Scientist: The surface this nanobody covers is made of helices, with hydrophobic side chains set among amides and charged groups. It belongs to the UPF0342 protein LGAS_1451 from Lactobacillus gasseri.

The target sequence is: MVNIYDNANQMAKDLQETEQFKDLKKSLENLKNKPESLDLYQRMDKLQQQILAAQNSGQPLSDDVKKEYQKINEEVRNNDELKDMITKEQALFQMINDVQQAMTKPIGDLYDDLKAK

The starting nanobody is: EVQLVESGGGLVQPGGSLRLSCAASGFTVEDFSMSWVRQAPGKGLEWIGRIAFLGSTSYNPSLESLVTISRDNSKNTLYLQMNSLRAEDTATYYCARAWLWSLRRASLSNMEVWGQGTTVTVSS

A model of the two together, with the target as the first chain:
Amino acid sequence: MVNIYDNANQMAKDLQETEQFKDLKKSLENLKNKPESLDLYQRMDKLQQQILAAQNSGQPLSDDVKKEYQKINEEVRNNDELKDMITKEQALFQMINDVQQAMTKPIGDLYDDLKAK
Amino acid sequence: EVQLVESGGGLVQPGGSLRLSCAASGFTVEDFSMSWVRQAPGKGLEWIGRIAFLGSTSYNPSLESLVTISRDNSKNTLYLQMNSLRAEDTATYYCARAWLWSLRRASLSNMEVWGQGTTVTVSS
């Protein structure tokens, strides 16, 4: 009997053993231990959620949001912990995208015969 | 005014290479996550890849061996290098801007300021 949920749980365990996961975990620990870097992360994450909410609701971004985005960009460029975290996150999520594409490709294949031209 | 203009498309034979350009005005490409997206005739949008705020790149795994994204910050221009082109790579290619720092939250829905596109046709 095939149980894809057991396989998903095993994949989550294996993921935690990858270098990409361990690198991100280390970068987050380093960031959390520096108050100014933790504060910058929290401001960045909060603004990112505000931007996504506005875009999902069709609302334009306010001038205040745009100004804060630029200010956070400058602060991140000068913060080694944030730059390291962002780099490590990208490596991990590239790997996750690879896995997701491999997993879902057979679903896409089912639809290919139904496409018009 | 904020604008993206794609160029460099055309007719190319299978196995060939092509470099597309995306010239930006009204904003600095280095401040944003910039993506290439394509749409083949009769199909939906397909994300090709991005160059993140800090300059690192990520790609659609199915295209990763065929494409390279770069930018030239002094020219405020994004590039897509495509190699070993196939008929299925025939599409209109767009660049897009996102207010995005983190791939954890990335999606097509947070992309904006699309260019008019440049068409690539791969045919013998």

How do the two meet?

Colleague: The binder's CDR1 loop lies by target Y69, N73 and R77, and CDR2 reaches from there to target Q90 and Q94. CDR3 covers the target's stretch from Y41 to L52, as well as Y69, E89 and F93. Numbering is sequential along each chain and follows no antibody scheme. All the structures and binding effects we discuss are computed predictions, not measurements. Each mutant is compared with the parent sequence, meaning the best design so far.

Scientist: What does S102T/E112D do in CDR3?

Colleague: It is predicted to boost binding slightly, and it becomes the parent sequence. Binder T102 keeps serine's hydrogen bond to target E89 and, with an extra methyl group, also packs against it, although binder L103 loses its backbone bond there. Binder residue 112 only grazes target Q55 in either form. The added packing may help, but neither mutation is seen alone.

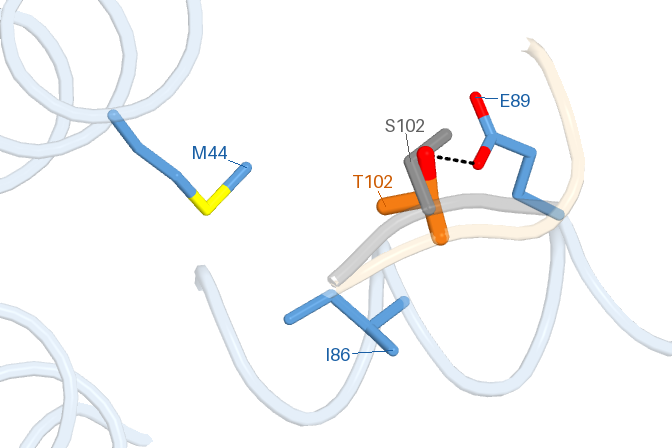
S102T beside target M44, I86 and E89, with the old side chain gray, the new one orange and target residues blue. Here and below, any dashes link polar atoms that lie close in one sampled model; some don't hold up in repeat predictions, and the text doesn't count them.

Scientist: And S56N/S58N, in CDR2?

Colleague: That is predicted to be neutral, so the parent sequence stays. Binder N58 hydrogen-bonds to target Q90 and Q94, where serine hardly reaches Q94. Binder N56 rests against Q90 but gives up serine's hydrogen bond to it, so gain and loss may cancel.

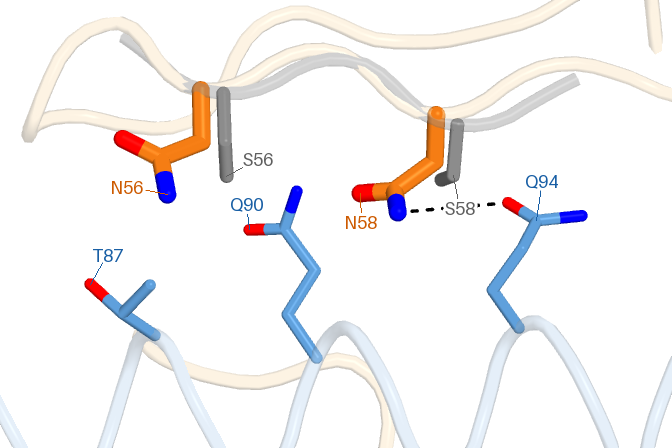
S56N and S58N with target T87, Q90 and Q94.

Scientist: How about F32I/S56N?

Colleague: Predicted binding is about the same. In CDR1, isoleucine loses most of phenylalanine's contact with target Y69, while binder N56 both hydrogen-bonds to target Q90 and packs against it. Neither mutation is kept.

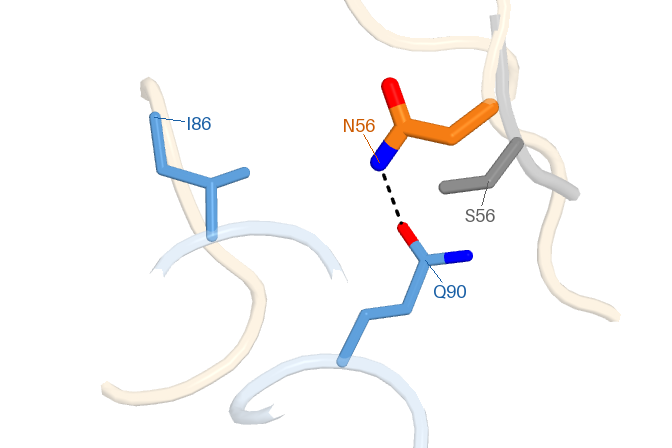
S56N with target I86 and Q90.

Scientist: What happens with W101F/R105Q in CDR3?

Colleague: The mutant is expected to bind about as well, and is set aside. Binder F101 sits among target M44, L47, Q48, Y69 and I72 as tryptophan does, but lacks the ring NH that bonds to target N73. Binder Q105 still touches target L52 while losing the salt bridge to D45. Neither polar link appears essential.

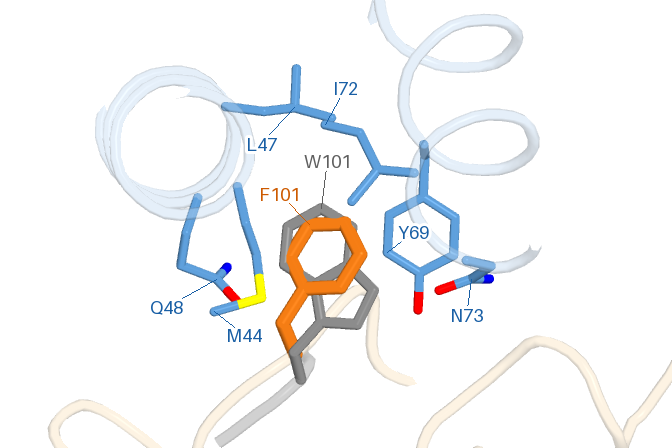
W101F among target M44, L47, Q48, Y69, I72 and N73.

Scientist: And W99S/W101S?

Colleague: Predicted binding is far weaker, so the parent sequence stands. Binder W99 normally lies against target I51, L61, K66 and Y69, next to the patch that W101 covers. Small, polar serines probably cannot bury this largely hydrophobic surface. Their placement is too uncertain to describe new contacts, and the loss cannot be divided between them.

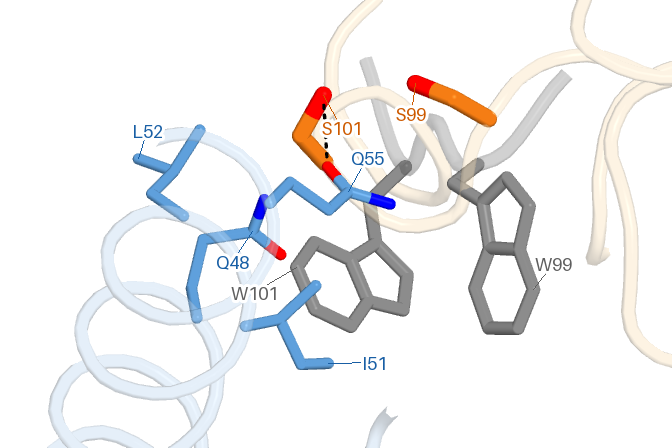
W99S and W101S near target Q48, I51, L52 and Q55, with the old binder laid onto the new pose.

Scientist: What does F32L/R104N give?

Colleague: A neutral prediction, and it is not carried forward. Binder L32 maintains the contact with target Y69. In CDR3, N104 trades arginine's salt bridges with target D45 and E89 for a hydrogen bond to E89, and stays against F93. A positive charge suits that acidic patch but seems optional.

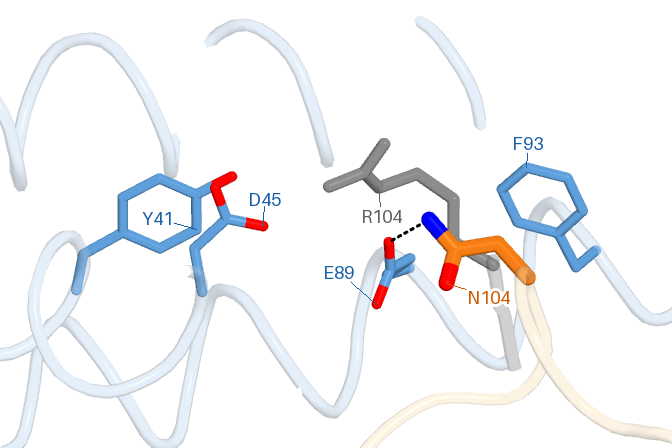
R104N with target Y41, D45, E89 and F93.

Scientist: How does F32L/T102R compare?

Colleague: Predicted binding is essentially unchanged, as is our parent sequence. Binder L32 again meets target Y69. Binder R102 replaces threonine's hydrogen bond with salt bridges to target D45 and E89, and reaches M44. Burying charges costs favorable contact with water, which may offset the new pairings.

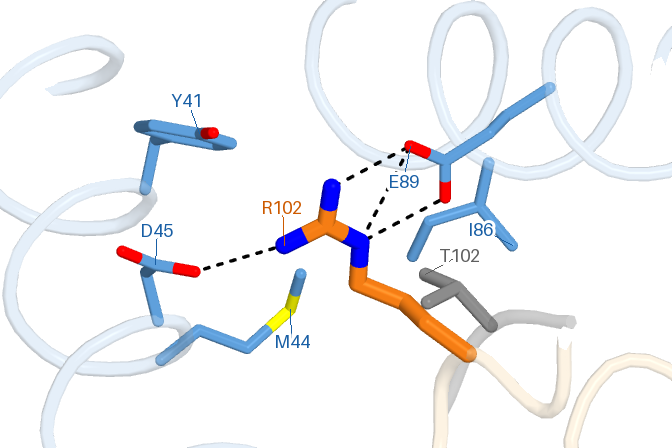
T102R with target Y41, M44, D45, I86 and E89.

Scientist: What about F32Y/T57L?

Colleague: This pair is also predicted to be neutral and is dropped. Binder Y32 stays on target Y69 and adds a hydrogen bond to Q70. In CDR2, residue 57 goes from no lasting contact to a backbone bond with target Q90, while binder S56 loses its own bond there. The polar contacts shift without an evident net gain.

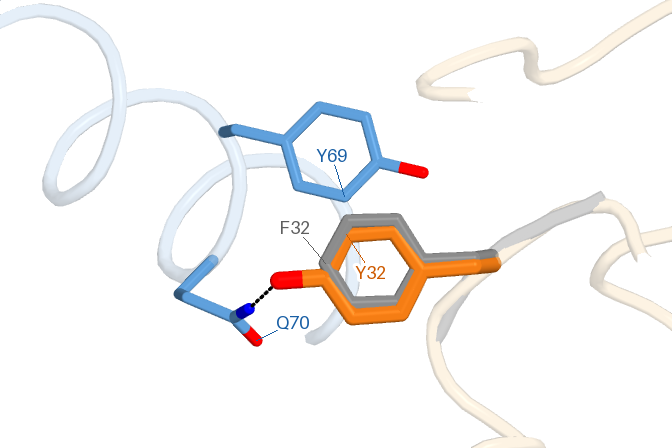
F32Y with target Y69 and Q70.

Scientist: And D31Y/F32Y, both in CDR1?

Colleague: It is predicted to diminish binding, so it is not kept. Binder Y31 preserves the backbone bonds to target Y69 and N73, and swaps the salt bridge with R77 for packing and a hydrogen bond to E74. Binder Y32 remains on Y69, but binder E30 and F53 each lose a contact with R77. Since F32Y is tolerated alongside T57L, I suspect the bulky ring at 31 disturbs its neighbors, though that mutation is not isolated.

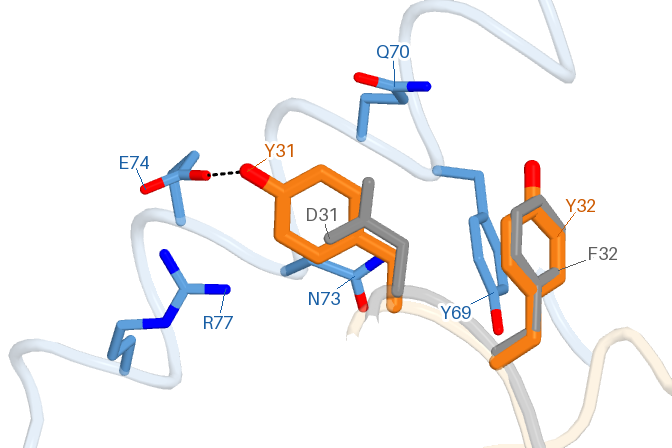
D31Y and F32Y with target Y69, Q70, N73, E74 and R77.

Scientist: What comes of S56N/W101F?

Colleague: We can expect a comparable binder, and the parent sequence stays. Binder N56 and F101 give up hydrogen bonds to target Q90 and N73, respectively. However, N56 leans on Q90 and F101 covers the same residues as tryptophan, again suggesting that packing is the main job at 101.

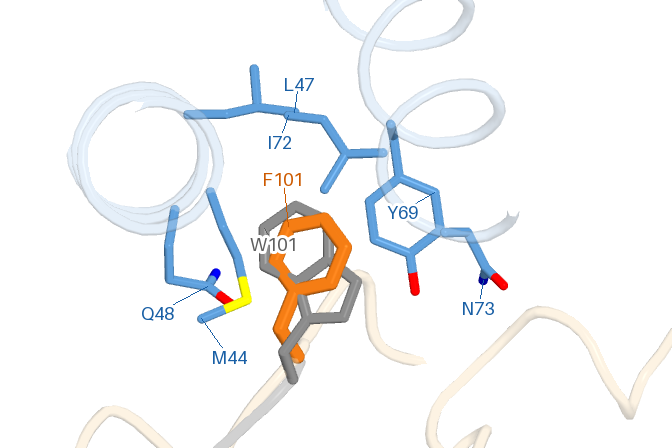
W101F with target M44, L47, Q48, Y69, I72 and N73.

Scientist: How about S58N/L103A?

Colleague: Predicted binding is slightly stronger, and both mutations join the parent sequence. Binder N58 reaches farther than serine, hydrogen-bonding to target Q94 and the backbone of Q90. In CDR3, A103 retains leucine's contacts with target Q90 and F93 and regains the backbone bond to E89. A smaller side chain may let the loop settle, but either mutation could supply the benefit.

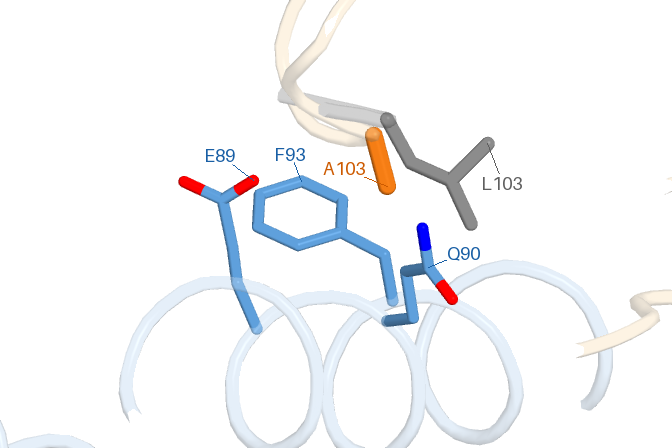
L103A with target E89, Q90 and F93.

Scientist: What does F32L/W99I do?

Colleague: It is predicted to be strongly deleterious and is discarded. Binder L32 still touches target Y69. Binder I99 holds the backbone bond to target Q48 and contacts I51 and Y69, but no longer reaches L61 or K66. F32L is tolerated in earlier mutants, so the likely cause is that isoleucine, though hydrophobic, cannot span the surface that tryptophan does.

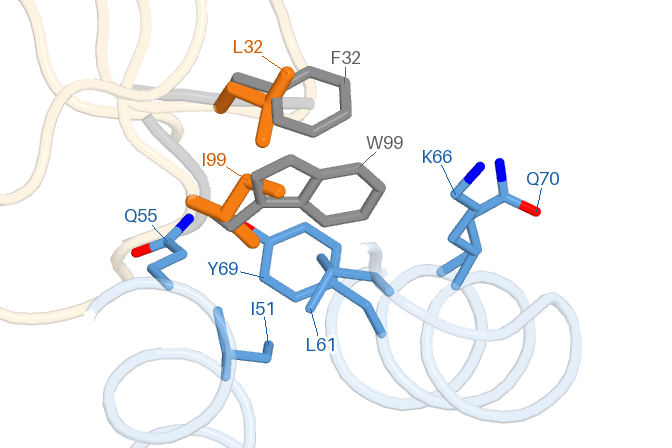
W99I and F32L with target I51, Q55, L61, K66, Y69 and Q70.

Scientist: And R50G/N110H?

Colleague: Little change in binding is predicted, and neither is adopted. Residue 50 in CDR2 has no persistent target contact as arginine or glycine. In CDR3, H110 keeps asparagine's contact with target L52 and its backbone bond to Q55, and its extra packing against Q55 brings no apparent advantage.

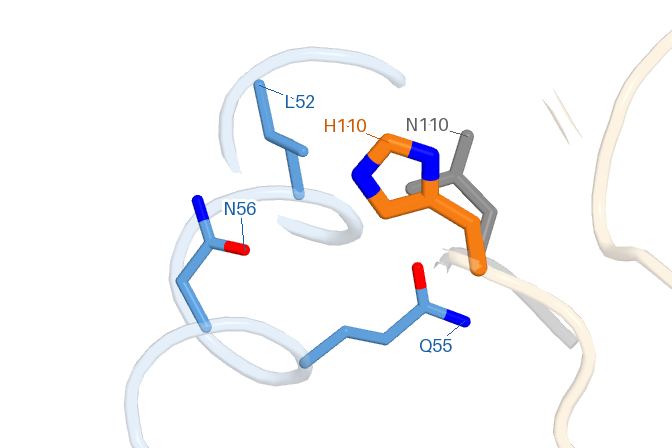
N110H with target L52, Q55 and N56.

Scientist: What happens with T102S/R104Y?

Colleague: It is predicted to be neutral, leaving the parent sequence in place. Binder S102 merely brushes target Q48 and E89, which threonine engages. Binder Y104 stays against target F93 but loses the hydrogen bond to Y41 and the salt bridges to D45 and E89. The contacts do not explain why these losses cost so little.

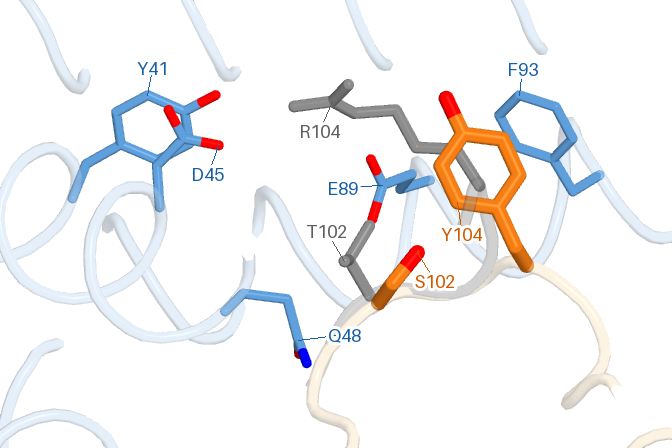
R104Y and T102S with target Y41, D45, Q48, E89 and F93.

Scientist: How does L54M/W101S fare?

Colleague: It is expected to be a far weaker binder and is not kept. In the parent sequence, L54 of CDR2 rests on target K83 and I86, and binder W101 fills the patch around target M44 and Y69. Neither replacement can be placed reliably. Both mutants containing W101S fare badly, which points to lost hydrophobic bulk, although L54M may contribute.

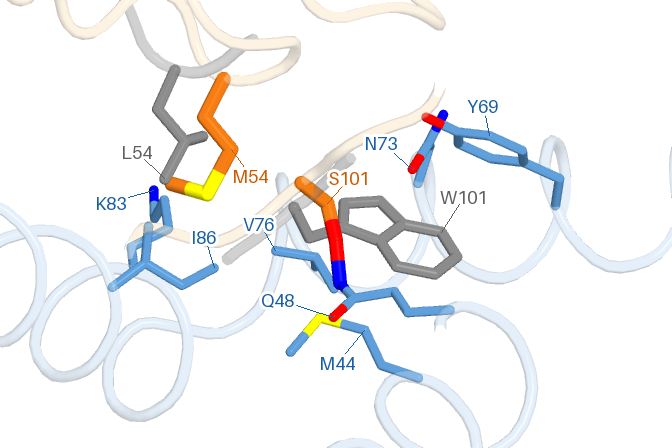
W101S and L54M with target M44, Q48, Y69, N73, V76, K83 and I86.

Scientist: And D31L/W101L?

Colleague: Predicted binding holds about level, so the parent sequence remains. Binder L31 loses aspartate's contact with target Q70 but keeps the backbone bonds to Y69 and N73, so its charge looks dispensable. Binder L101 retains target M44, Y69 and the backbone bond to Q48, while losing L47, I72 and N73. Apparently a medium-sized hydrophobic side chain can suffice here.

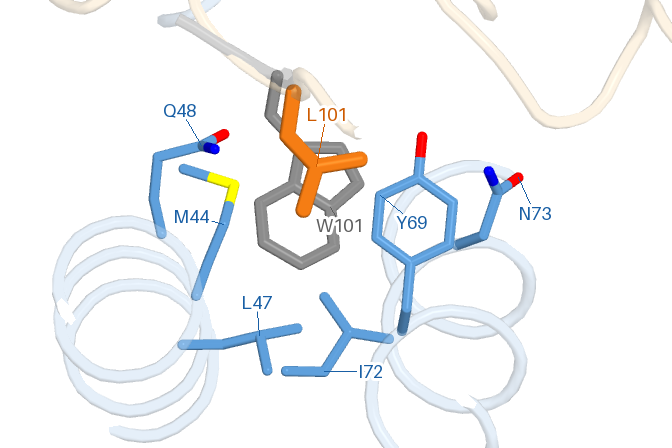
W101L with target M44, L47, Q48, Y69, I72 and N73.

Scientist: What about S56N/L100I?

Colleague: The predicted effect is neutral, and the pair is left behind. Binder N56 moves its hydrogen bond from target Q90 to T87 while resting against Q90. Residue 100 in CDR3 only skims the target as either leucine or isoleucine.

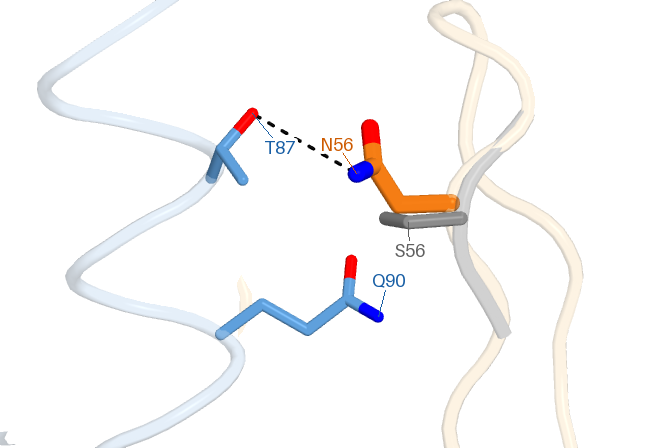
S56N with target T87 and Q90.

Scientist: What does A52N/S56N do in CDR2?

Colleague: It is predicted to boost binding and becomes the parent sequence. Binder A52 scarcely touches target Q90, whereas N52 hydrogen-bonds to it. Binder N56 switches its bond from Q90 to target T87 and packs against both. Amides can donate and accept hydrogen bonds, which suits this polar stretch. Earlier mutants with S56N are neutral, so I infer that N52, alone or together with N56, makes the difference.

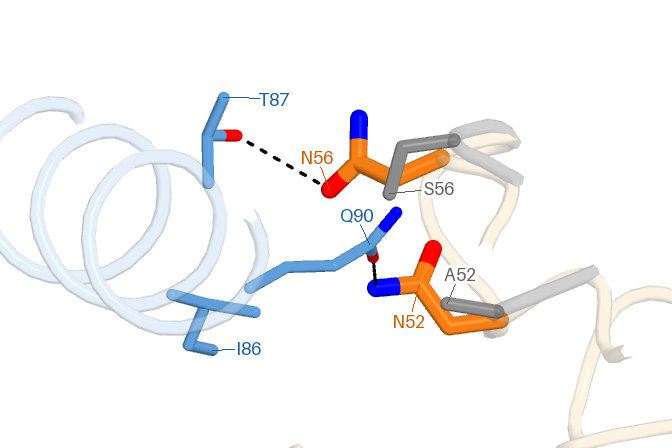
A52N and S56N with target I86, T87 and Q90.

Scientist: Which design is best overall?

Colleague: The one carrying A52N/S56N/S58N/T102-side changes from the kept mutants, in full A52N/S56N/S58N/S102T/L103A/E112D. Its predicted binding is far stronger than the starting nanobody's, and its interface is modelled with confidence.

Its sequence is: EVQLVESGGGLVQPGGSLRLSCAASGFTVEDFSMSWVRQAPGKGLEWIGRINFLGNTNYNPSLESLVTISRDNSKNTLYLQMNSLRAEDTATYYCARAWLWTARRASLSNMDVWGQGTTVTVSS

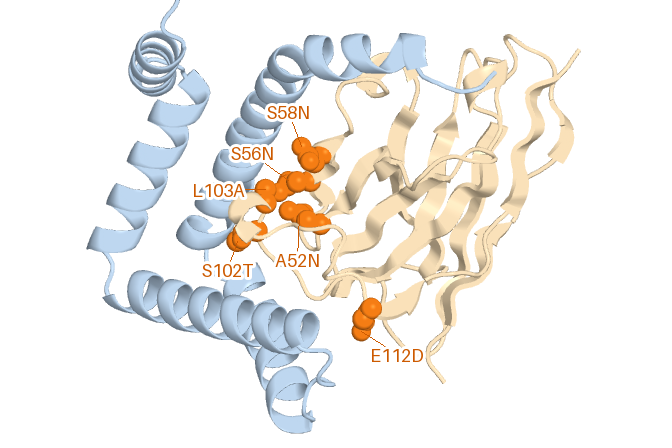
The final complex, with the target pale blue, the binder pale orange and side chains that differ from the start as orange spheres.

Scientist: So what does this target want from a binder?

Colleague: The predictions favor hydrophobic anchors at binder positions 99 and 101. Position 99 seems to need tryptophan's breadth to span target I51, L61, K66 and Y69. Position 101, facing target M44 and Y69, accepts tryptophan, phenylalanine or leucine.

Around those anchors, they favor asparagines at binder 52, 56 and 58 to hydrogen-bond with target T87, Q90 and Q94, along with threonine at binder 102 and alanine at 103 near target E89. These arrive in paired mutations, so their individual shares are uncertain. Binder position 32 tolerates several hydrophobic or aromatic residues, and adding or removing CDR3 salt bridges to target D45 and E89 makes little predicted difference.

The predictions argue against serine at either anchor, isoleucine at 99 and, more tentatively, a bulky aromatic ring at binder position 31.